The target is the Retrotransposon Copia-like N-terminal domain-containing protein from Pentapetalae.

Target sequence: MVLVSKVLEGDNYSTWSRAMRISLSAKNKIGFVTVSIKPPSSTDDSFPLWQRCNDMVISWLLNSIHLNIASSVIYVETATEIWADLQERFSQGTIQEFIKSSETLWNMSRGNN

Starting binder, an antibody Fv with each chain numbered sequentially: VH: EVQLVESGGGLIQPGGSLRLSCAASGLNIEPVRMHWVRQAPGKGLEWVSVLFYTGNTYYADSVKGRFTISRNNSKNTLYLQMNSLRAEDTAIYYCARELDRHLSSWGQGTLVTVSS VL: DIQMTQSPSSVSASVGDRVTITCRASQGINNFLAWYQQKPGKAPQLLIYAASSLQSGVPPRFSGSGSGTDFTLTITSLQPEDFASYYCQQTYGRGPWTFGGGTKVEIK

Predicted complex (target, then binder):
Amino acid sequence: MVLVSKVLEGDNYSTWSRAMRISLSAKNKIGFVTVSIKPPSSTDDSFPLWQRCNDMVISWLLNSIHLNIASSVIYVETATEIWADLQERFSQGTIQEFIKSSETLWNMSRGNN
Amino acid sequence: EVQLVESGGGLIQPGGSLRLSCAASGLNIEPVRMHWVRQAPGKGLEWVSVLFYTGNTYYADSVKGRFTISRNNSKNTLYLQMNSLRAEDTAIYYCARELDRHLSSWGQGTLVTVSS
Amino acid sequence: DIQMTQSPSSVSASVGDRVTITCRASQGINNFLAWYQQKPGKAPQLLIYAASSLQSGVPPRFSGSGSGTDFTLTITSLQPEDFASYYCQQTYGRGPWTFGGGTKVEIK
């Protein structure tokens, strides 16, 4: 299932994250990308349901981001960890654009915009 | 800016125990995988442990069963409990945070010396 | 555990030289490899992640290449601030994330 019309490519984090939050809230799953729904102990009776929901949100996140980005988070255990990683890497777009222009100008044709 | 500050190192006799702390600022460590890495004097880097958001942990074989990684989310602080210390545990201990499958931010380290 | 064999253990070089450091993994690790620089008395600092991606602020004279088992860090036109120790680290799976033995780059 694809929750957004355009996958995360790095320079569209603000738009992507808003669309994702809206979709996850509509599905009552926003708590899986924040710290509000904590993973239970693996011996807790609630663990199997939590795990199925967590895996579903992970699947939605992986299908909503570019393949190069997805490869860096594919071994992550929780949707919360993926979300925190992506937020840290991409929410500072202006700083990343300064750094990108200094080190990757010859790569501009590859669509890193 | 992310800052990690280790503390709790010192001189201890073999068989003793120490608890290292890593206070974080500029970062909520709860959803972040956090690592300990050590470096014996004049030697290379040795990975020690990782703590996951879920509470899952992994350890290097050299410390397994003796060291425990943990965190206190309300204090935004990572810990390494070190028991049954040996001379070969003498090192500078660094905490580091994982981002994009690498250790992107490091503390300045705290020295643990195990000697009689 | 995945063993990382890093060579050379040290290299003597002059300012302006090209320096090449290699790491070999005991099994395939895709591009899950990082390179760190460490100056005396300081914590390591990230140079390269995902085998070939430069960390922000790292000068373009640093480059990384390789995938699978064989990886290379190259410093073109060595500068005075580049005299340091360098470590590779495999970051495959959940752990352990083992380091290479290190390479000390010294002034000739």
């Amino acid at each position: 299932m694809v929750l957004v019309s355009k996958v995360l490519e790095g320079d569209n984090y603000s738009t992507w994250s808003r669309a994702m939050r809206i979709s996850l809230s509509a599905k009552n799953k926003i708590g899986f990308v924040t710290v509000s729904i904590k993973p239970p102990s693996s011996t807790d009776d609630s663990f199997p349901l939590w795990q199925r929901c967590n895996d579903m949100v992970i699947s939605w996140l992986l299908n909503s981001i570019h393949l190069n980005i997805a490869s860096s988070v594919i071994y992550v255990e929780t949707a919360t960890e993926i979300w925190a990683d992506l937020q840290e890497r991409f929410s500072q777009g202006t700083i990343q654009e300064f750094i990108k222009s200094s080190e990757t100008l010859w790569n501009m044709s590859r669509g890193n915009n | 800016e992310v800052q990690l500050v280790e503390s709790g190192g010192g001189l201890i006799q073999p068989g003793g125990s120490l608890r290292l702390s890593c206070a974080a600022s500029g970062l909520n460590i709860e959803p972040v995988r956090m690592h300990w890495v050590r470096q014996a004097p004049g030697k290379g880097l040795e990975w020690v442990s990782v703590l996951f958001y879920t509470g899952n942990t992994y350890y290097a074989d050299s410390v397994k069963g003796r060291f425990t990684i943990s965190r206190n989310n309300s204090k935004n602080t990572l810990y390494l409990q070190m028991n049954s210390l040996r001379a070969e545990d003498t090192a500078i201990y660094y905490c580091a945070r994982e981002l994009d499958r690498h250790l992107s931010s490091w503390g300045q380290g705290t020295l643990v010396t195990v000697s009689s | 555990d995945i063993q990382m064999t890093q060579s050379p253990s040290s290299v003597s070089a002059s300012v302006g030289d090209r320096v090449t450091i290699t790491c070999r993994a005991s099994q395939g690790i895709n591009n899950f490899l990082a390179w760190y620089q460490q100056k005396p008395g300081k914590a390591p600092q990230l140079l390269i992640y995902a085998a070939s991606s430069l960390q922000s602020g790292v000068p373009p004279r640093f480059s990384g290449s390789g995938s699978g088992t064989d990886f290379t860090l190259t410093i073109t036109s060595l500068q005075p601030e580049d005299f340091a120790s360098y470590y590779c680290q495999q970051t495959y799976g959940r752990g352990p994330w083992t380091f290479g033995g290190g390479t000390k780059v010294e002034i000739k």

Every structure and every outcome below is a computed prediction, and no laboratory measurement stands behind any of them.

## Trial 1: heavy Y53F and heavy D100Y

Together, Y53F and D100Y are predicted to render the binder less potent at binding the target. The running best remains the starting design.

Heavy Tyr53 sits in CDR-H2, packed against the target's Val35, Pro39, Thr78, Thr80 and Glu81. Phe53 keeps all of these neighbors except Val35. Heavy Asp100, in CDR-H3, begins with a hydrogen bond to the target's Ser72, a salt bridge with its Arg89 and a backbone hydrogen bond to its Asp85. Tyr100 keeps the backbone bond and packs on Ser72, but loses Arg89. An uncharged Tyr cannot replace Asp's charge pairing, which is a plausible cost. The pose also shifts, so the two mutations cannot be judged separately.

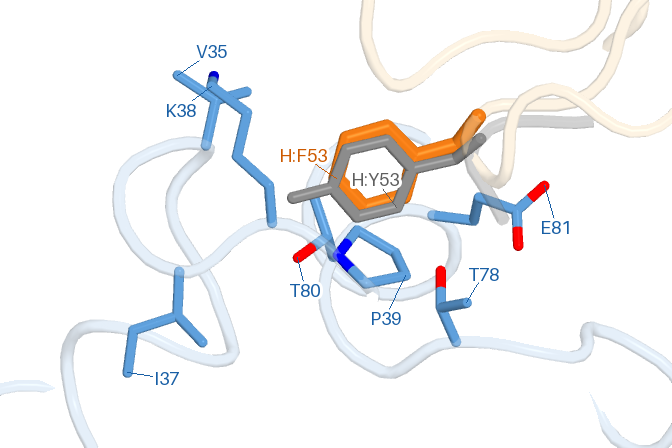
Close-up of heavy Y53F, with the old side chain in gray, the new one in orange and target residues Val35, Ile37, Lys38, Pro39, Thr78, Thr80 and Glu81 in blue. The close-ups each come from a single predicted structure, whose polar contacts are dashed; the discussion ignores those that don't recur across predictions.

## Trial 2: heavy D100L and light Q55E

The mutant with D100L and Q55E is predicted to outbind the running best by a large margin. Both mutations are carried forward.

Heavy Leu100 gives up Asp's salt bridge and its hydrogen bond to Ser72. In exchange it packs on the target's Ser72, Asp85, Arg89 and Phe90, and its backbone still bonds to Asp85. Light Gln55, in CDR-L2, has no steady contact, whereas Glu55 forms a salt bridge with the target's Arg89. Light Phe32 now packs on the target's Ser71, and light Tyr49 on its Arg89. A likely reading is that Leu adds greasy packing while Glu55 supplies the negative charge that position 100 gives up. The trial does not divide the gain between them.

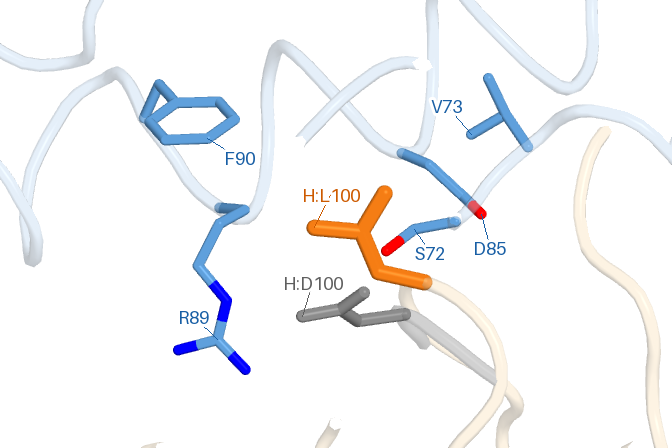
Close-up of heavy D100L with target residues Ser72, Val73, Asp85, Arg89 and Phe90.

## Trial 3: heavy R101N and light F32Y

As for R101N with F32Y, the mutant is predicted to end up binding far worse. Neither mutation is kept.

Heavy Arg101, in CDR-H3, packs on the target's Ser72 and Tyr75; the shorter Asn101 only grazes Ser72. Light Phe32, in CDR-L1, packs on Ser71, while Tyr32 packs on Tyr75 instead. The damage reaches further: heavy Arg33 loses its salt bridge with the target's Asp85, heavy Tyr53 its backbone hydrogen bond to Glu81, and heavy Asn56 its packing on Glu77. Asn's smaller size may explain the lost contact at 101, but not which mutation disturbs the rest.

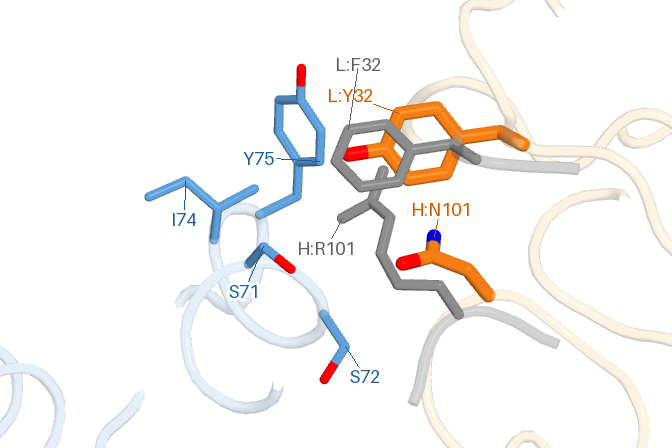
Close-up of light F32Y and heavy R101N with target residues Ser71, Ser72, Ile74 and Tyr75.

## Trial 4: light F32Y and light Y49N

When you put F32Y and Y49N into the binder, predicted affinity for the target falls sharply. The running best stands.

Light Tyr32 again trades Ser71 for Tyr75. Light Tyr49 is a framework residue packed on the target's Arg89, and Asn49 makes no steady contact there, probably because it is small and has no aromatic ring. Heavy Arg33 also loses its salt bridge with Asp85 and its packing on Val76, and heavy Tyr53 loses its backbone bond to Glu81.

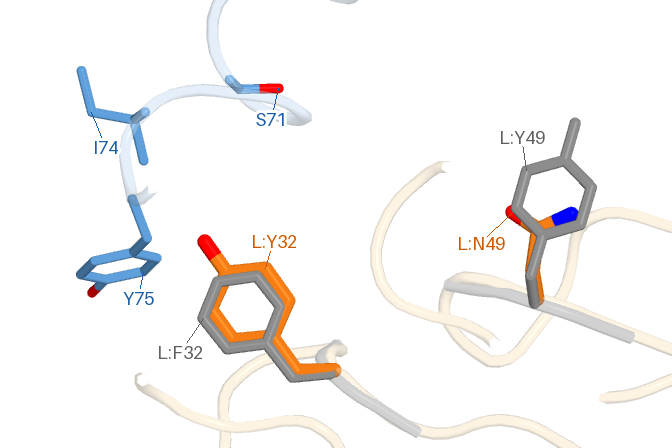
Close-up of light F32Y and light Y49N, the old binder laid onto the new pose, with target residues Ser71, Ile74 and Tyr75.

## Trial 5: heavy P31L and light S56A

The mutant with P31L and S56A is predicted to be far less sticky toward the target. Both mutations are dropped.

Heavy Pro31, in CDR-H1, packs on the target's Val35 and Ala84. Light Ser56, in CDR-L2, has no steady contact to lose. The model cannot place the mutant reliably on the target, so there are no new contacts to explain the fall.

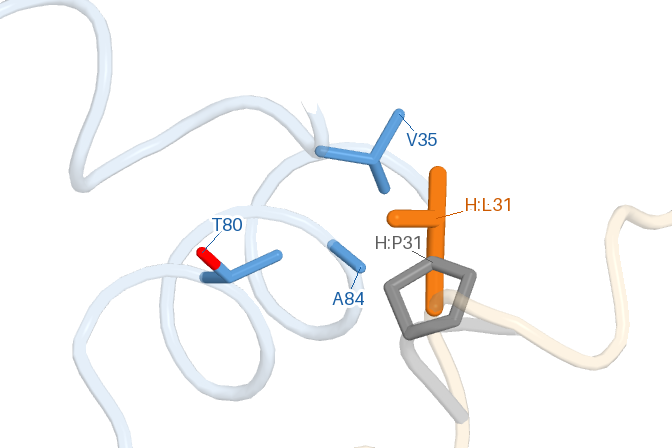
Close-up of heavy P31L, the variant laid onto the earlier design's pose, with target residues Val35, Thr80 and Ala84.

## Trial 6: heavy L99Q and light Y92K

The mutant with L99Q and Y92K is annotated as strongly affinity-lowering, again a prediction. The running best does not change.

Heavy Leu99, in CDR-H3, packs on the target's Asp85, Glu88 and Arg89. Gln99 makes only slight contact with Asp85 and Arg89, perhaps because a polar side chain is a poor substitute for a greasy one. Light Tyr92, in CDR-L3, has only a faint contact with Tyr75, and Lys92 has none. The pose shifts too: heavy Leu100 gains packing on Val73, while heavy Arg33 loses Val76 and its salt bridge with Asp85, and heavy Tyr53 loses its backbone bond to Glu81.

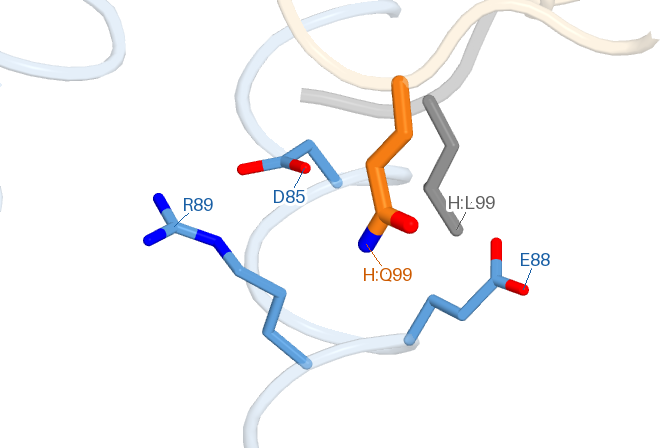
Close-up of heavy L99Q with target residues Asp85, Glu88 and Arg89.

## Trial 7: heavy P31L and light F32V

P31L and F32V are predicted to render the binder far less potent at binding the target. Neither is carried forward.

In the running best, heavy Pro31 packs on the target's Val35 and Ala84, and light Phe32 on its Ser71. Once more the mutant has no dependable pose, so the contacts give no reason. P31L has now accompanied two large predicted losses with different partners. That raises suspicion about Leu31 without isolating it.

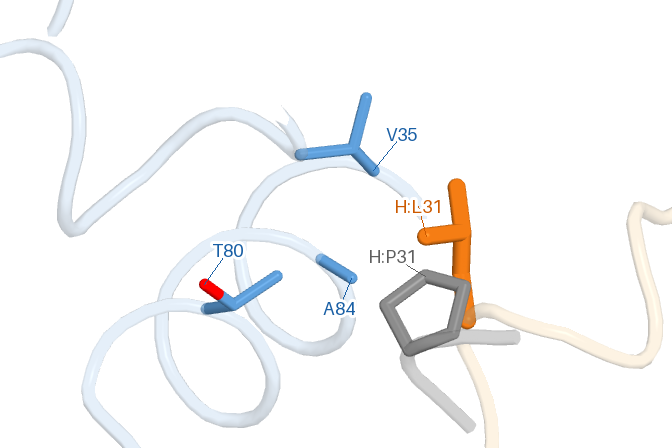
Close-up of heavy P31L with target residues Val35, Thr80 and Ala84.

## Trial 8: heavy L100K and light Y49W

The mutant with L100K and Y49W is predicted to underperform the running best by a wide margin, so the running best is retained.

Heavy Lys100 keeps the backbone bond to the target's Asp85 and some packing on Arg89, but loses Ser72 and Phe90. Placing a positive charge beside the target's Arg89 is probably unfavorable. Light Trp49 hardly meets Arg89, although it is larger than Tyr. Salt bridges from heavy Arg33 to Asp85 and from light Glu55 to Arg89 disappear, as does light Arg94's hydrogen bond to the backbone of Tyr75.

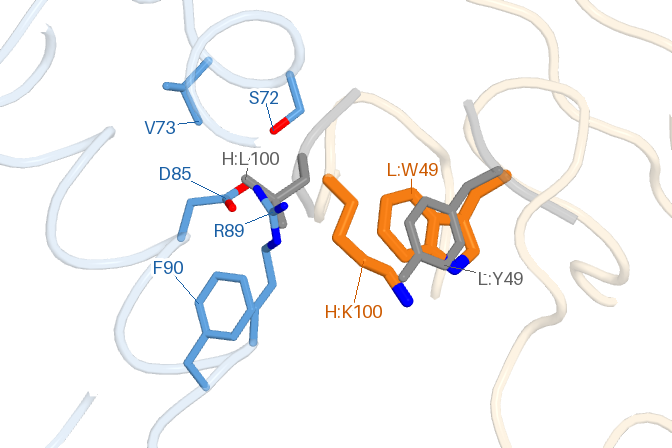
Close-up of heavy L100K and light Y49W with target residues Ser72, Val73, Asp85, Arg89 and Phe90.

## Trial 9: heavy Y53D and heavy T54N

As for Y53D with T54N, the mutant is predicted to end up binding far worse. Both CDR-H2 mutations are discarded.

Heavy Tyr53 packs on the target's Val35, Pro39, Thr78, Thr80 and Glu81, with a backbone bond to Glu81. Heavy Thr54 packs on Pro39 and hydrogen-bonds to Glu77. The mutant has no reliable pose, so any cause is tentative, but Asp53 would bring negative charge close to the target's Glu81.

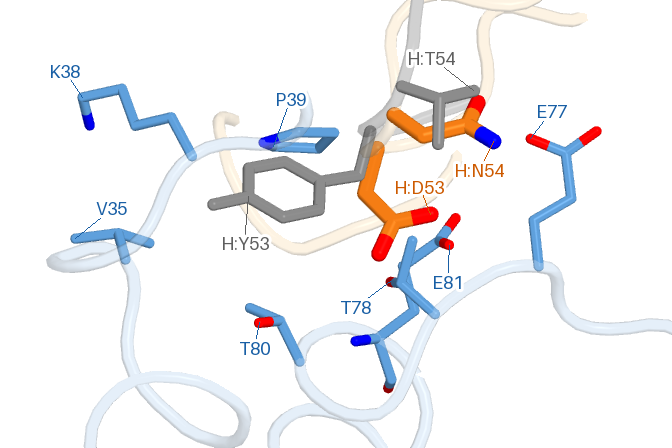
Close-up of heavy Y53D and heavy T54N, the variant laid onto the earlier design's pose, with target residues Val35, Lys38, Pro39, Glu77, Thr78, Thr80 and Glu81.

## Trial 10: heavy Y53H and heavy L99R

When you put Y53H and L99R into the binder, predicted affinity for the target falls steeply. The running best survives.

Two well-packed positions change at once: Tyr53, against the Val35 to Glu81 surface just described, and Leu99, against the target's Asp85, Glu88 and Arg89. There is no trustworthy pose to inspect. His has a smaller, more polar ring than Tyr, which may suit this surface less, but Arg99 could equally be responsible.

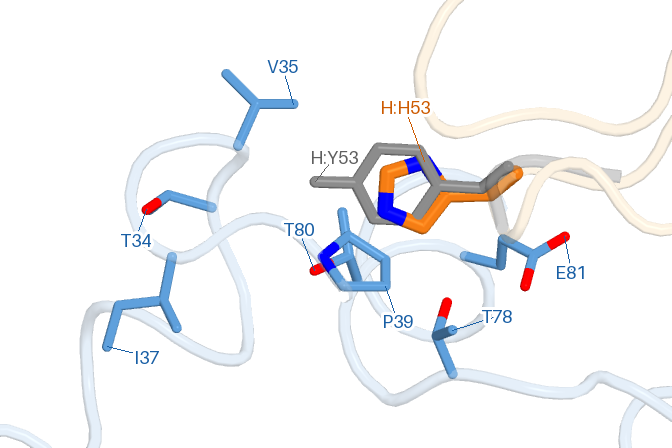
Close-up of heavy Y53H, the variant laid onto the earlier design's pose, with target residues Thr34, Val35, Ile37, Pro39, Thr78, Thr80 and Glu81.

## Trial 11: heavy V32R and light F32Y

The mutant with V32R and F32Y is predicted to be stickier toward the target. It becomes the running best.

Heavy Val32, in CDR-H1, has no steady contact. Arg32 packs on the target's Ala84, hydrogen-bonds to that residue's backbone and forms a salt bridge with Glu88. Light Tyr32 now packs on both Ser71 and Tyr75 and hydrogen-bonds to the backbone of Ser71. Light Tyr49 and light Glu55 both lose Arg89. The new pairing of opposite charges at Glu88 probably helps, though F32Y may share the credit.

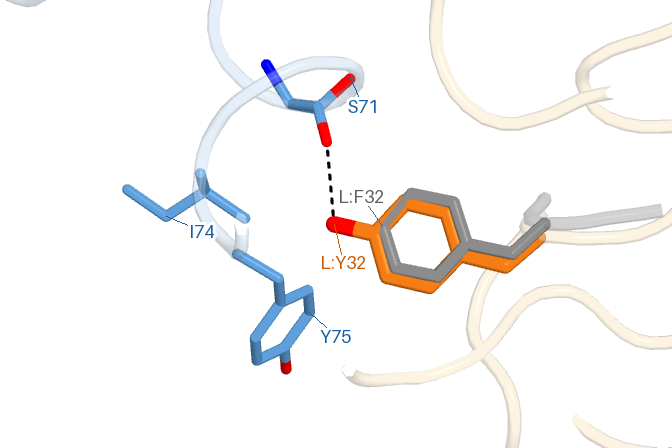
Close-up of light F32Y with target residues Ser71, Ile74 and Tyr75.

## Trial 12: heavy R97N and light G93E

The mutant with R97N and G93E is annotated as affinity-preserving, by prediction. With no clear gain, it is not carried forward.

Heavy Arg97, in CDR-H3, packs on the target's Glu88 and forms a salt bridge with it; Asn97 keeps only a hydrogen bond. Light residue 93, in CDR-L3, has a marginal contact with Tyr75 either way. Heavy Arg33 and Glu98 gain hydrogen bonds to Tyr75, while light Tyr32 loses its packing there and heavy Tyr53 its backbone bond to Glu81. Heavy Arg32, also positive and now packed on Glu88, may cover for the missing Arg97.

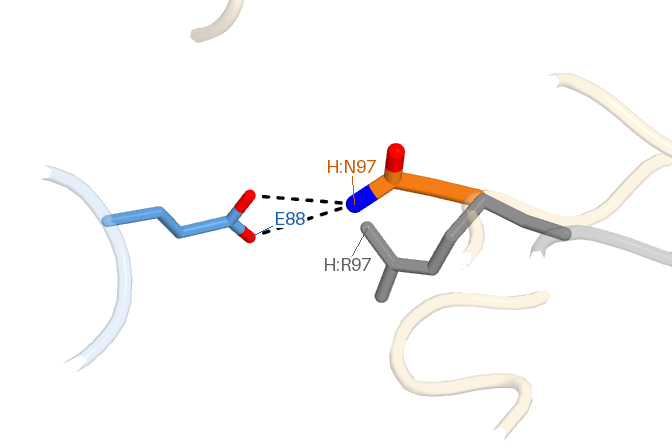
Close-up of heavy R97N with target residue Glu88.

## Trial 13: heavy R32H and heavy L100F

R32H and L100F are predicted to render the binder less potent at binding the target. The running best keeps Arg32 and Leu100.

Heavy His32 still packs on the target's Ala84 and Glu88, but loses the salt bridge with Glu88 and the bond to Ala84's backbone. Heavy Phe100 touches more of the target, adding Val73, Leu86 and Phe90, yet loses its backbone bond to Asp85. Light Glu55 even regains its salt bridge with Arg89. His carries positive charge less reliably than Arg, which may weaken the link to Glu88. More contacts do not guarantee a better prediction.

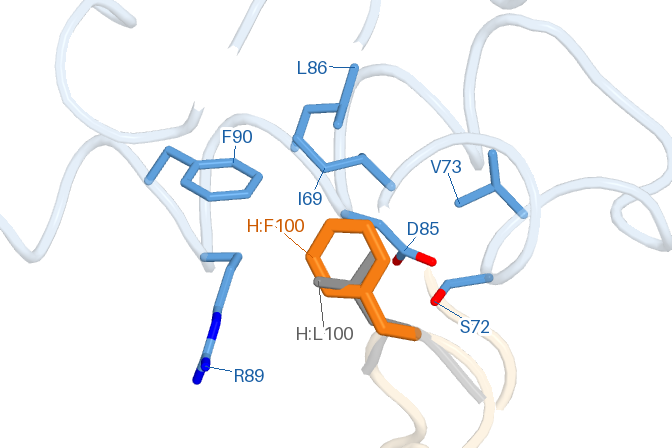
Close-up of heavy L100F with target residues Ile69, Ser72, Val73, Asp85, Leu86, Arg89 and Phe90.

## Trial 14: heavy I29L and heavy R101N

The mutant with I29L and R101N is predicted to outbind the running best, and takes its place.

Heavy residue 29, in CDR-H1, has no steady target contact as Ile or as Leu. Heavy Asn101 keeps its packing on the target's Ser72 but gives up Tyr75. Heavy Arg32 also loses its bond to Ala84's backbone, and heavy Tyr53 its packing on Val35. The listed contacts mostly shrink, so they do not explain the gain. R101N also appears in a much worse mutant, on a different background, so its effect may depend on its surroundings.

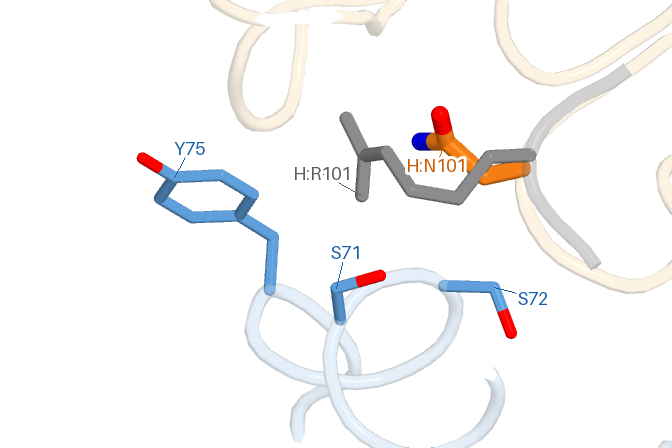
Close-up of heavy R101N with target residues Ser71, Ser72 and Tyr75.

## Trial 15: heavy R33K and heavy L99K

As for R33K with L99K, the mutant is predicted to end up binding far worse. Neither mutation is adopted.

Heavy Arg33, in CDR-H1, packs on the target's Val76 and Glu81 and forms salt bridges with Glu81 and Asp85. Lys33 has only weak contact with Val76 and Glu81, and both salt bridges vanish. Heavy Lys99 keeps Glu88 but loses Asp85. Heavy Leu100 loses its backbone bond to Asp85 as well. Since Lys is also positive, charge alone seems insufficient at position 33.

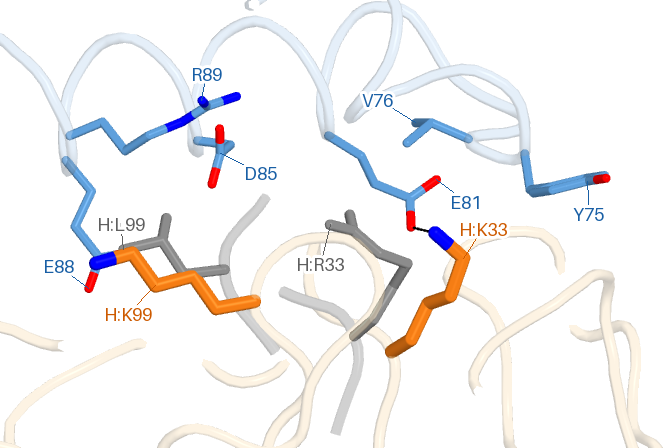
Close-up of heavy R33K and heavy L99K with target residues Tyr75, Val76, Glu81, Asp85, Glu88 and Arg89.

## The overall best

The overall best is the mutant from Trial 14, predicted to bind far better than the start. It carries heavy I29L, V32R, D100L and R101N, and light F32Y and Q55E.

Final binder: VH: EVQLVESGGGLIQPGGSLRLSCAASGLNLEPRRMHWVRQAPGKGLEWVSVLFYTGNTYYADSVKGRFTISRNNSKNTLYLQMNSLRAEDTAIYYCARELLNHLSSWGQGTLVTVSS VL: DIQMTQSPSSVSASVGDRVTITCRASQGINNYLAWYQQKPGKAPQLLIYAASSLESGVPPRFSGSGSGTDFTLTITSLQPEDFASYYCQQTYGRGPWTFGGGTKVEIK

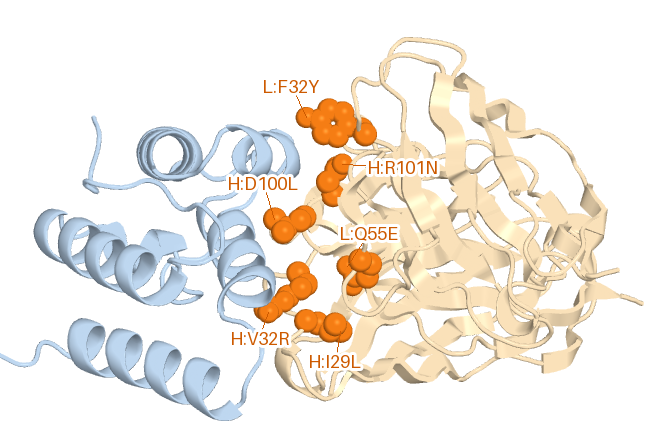
The whole final complex, target in pale blue and binder in pale orange, with the side chains that differ from the start as orange spheres.

## What this target wants from a binder

The predictions favor positive side chains facing the target's acidic residues. Heavy Arg33 meets Glu81 and Asp85, heavy Arg32 meets Glu88, and light Arg94, never varied, meets Glu77. Lys33 and His32 both appear in worse mutants, while Arg97 seems replaceable by Asn once Arg32 is present.

In CDR-H3, they favor Leu at heavy 99 and 100. Gln, Arg and Lys at 99 all accompany large losses; at 100, Lys does too, and Tyr and Phe accompany smaller ones. In CDR-H2, Tyr53 is best kept, since Phe, Asp and His all come with losses. Pro31 also looks worth keeping, though Leu31 yields no pose to show why.

On the light chain, Tyr32 is in the final design but also in two poor mutants, so its value appears to depend on context. Tyr49 is the safer choice over Asn or Trp. Glu55 arrives with a large gain, but its salt bridge with Arg89 comes and goes without tracking the outcome.

Nearly all these mutations were tested in pairs, so these are leanings, not isolated effects. The predictions advise most strongly against polar or charged replacements for Leu99, and against giving up Tyr53 or Arg33.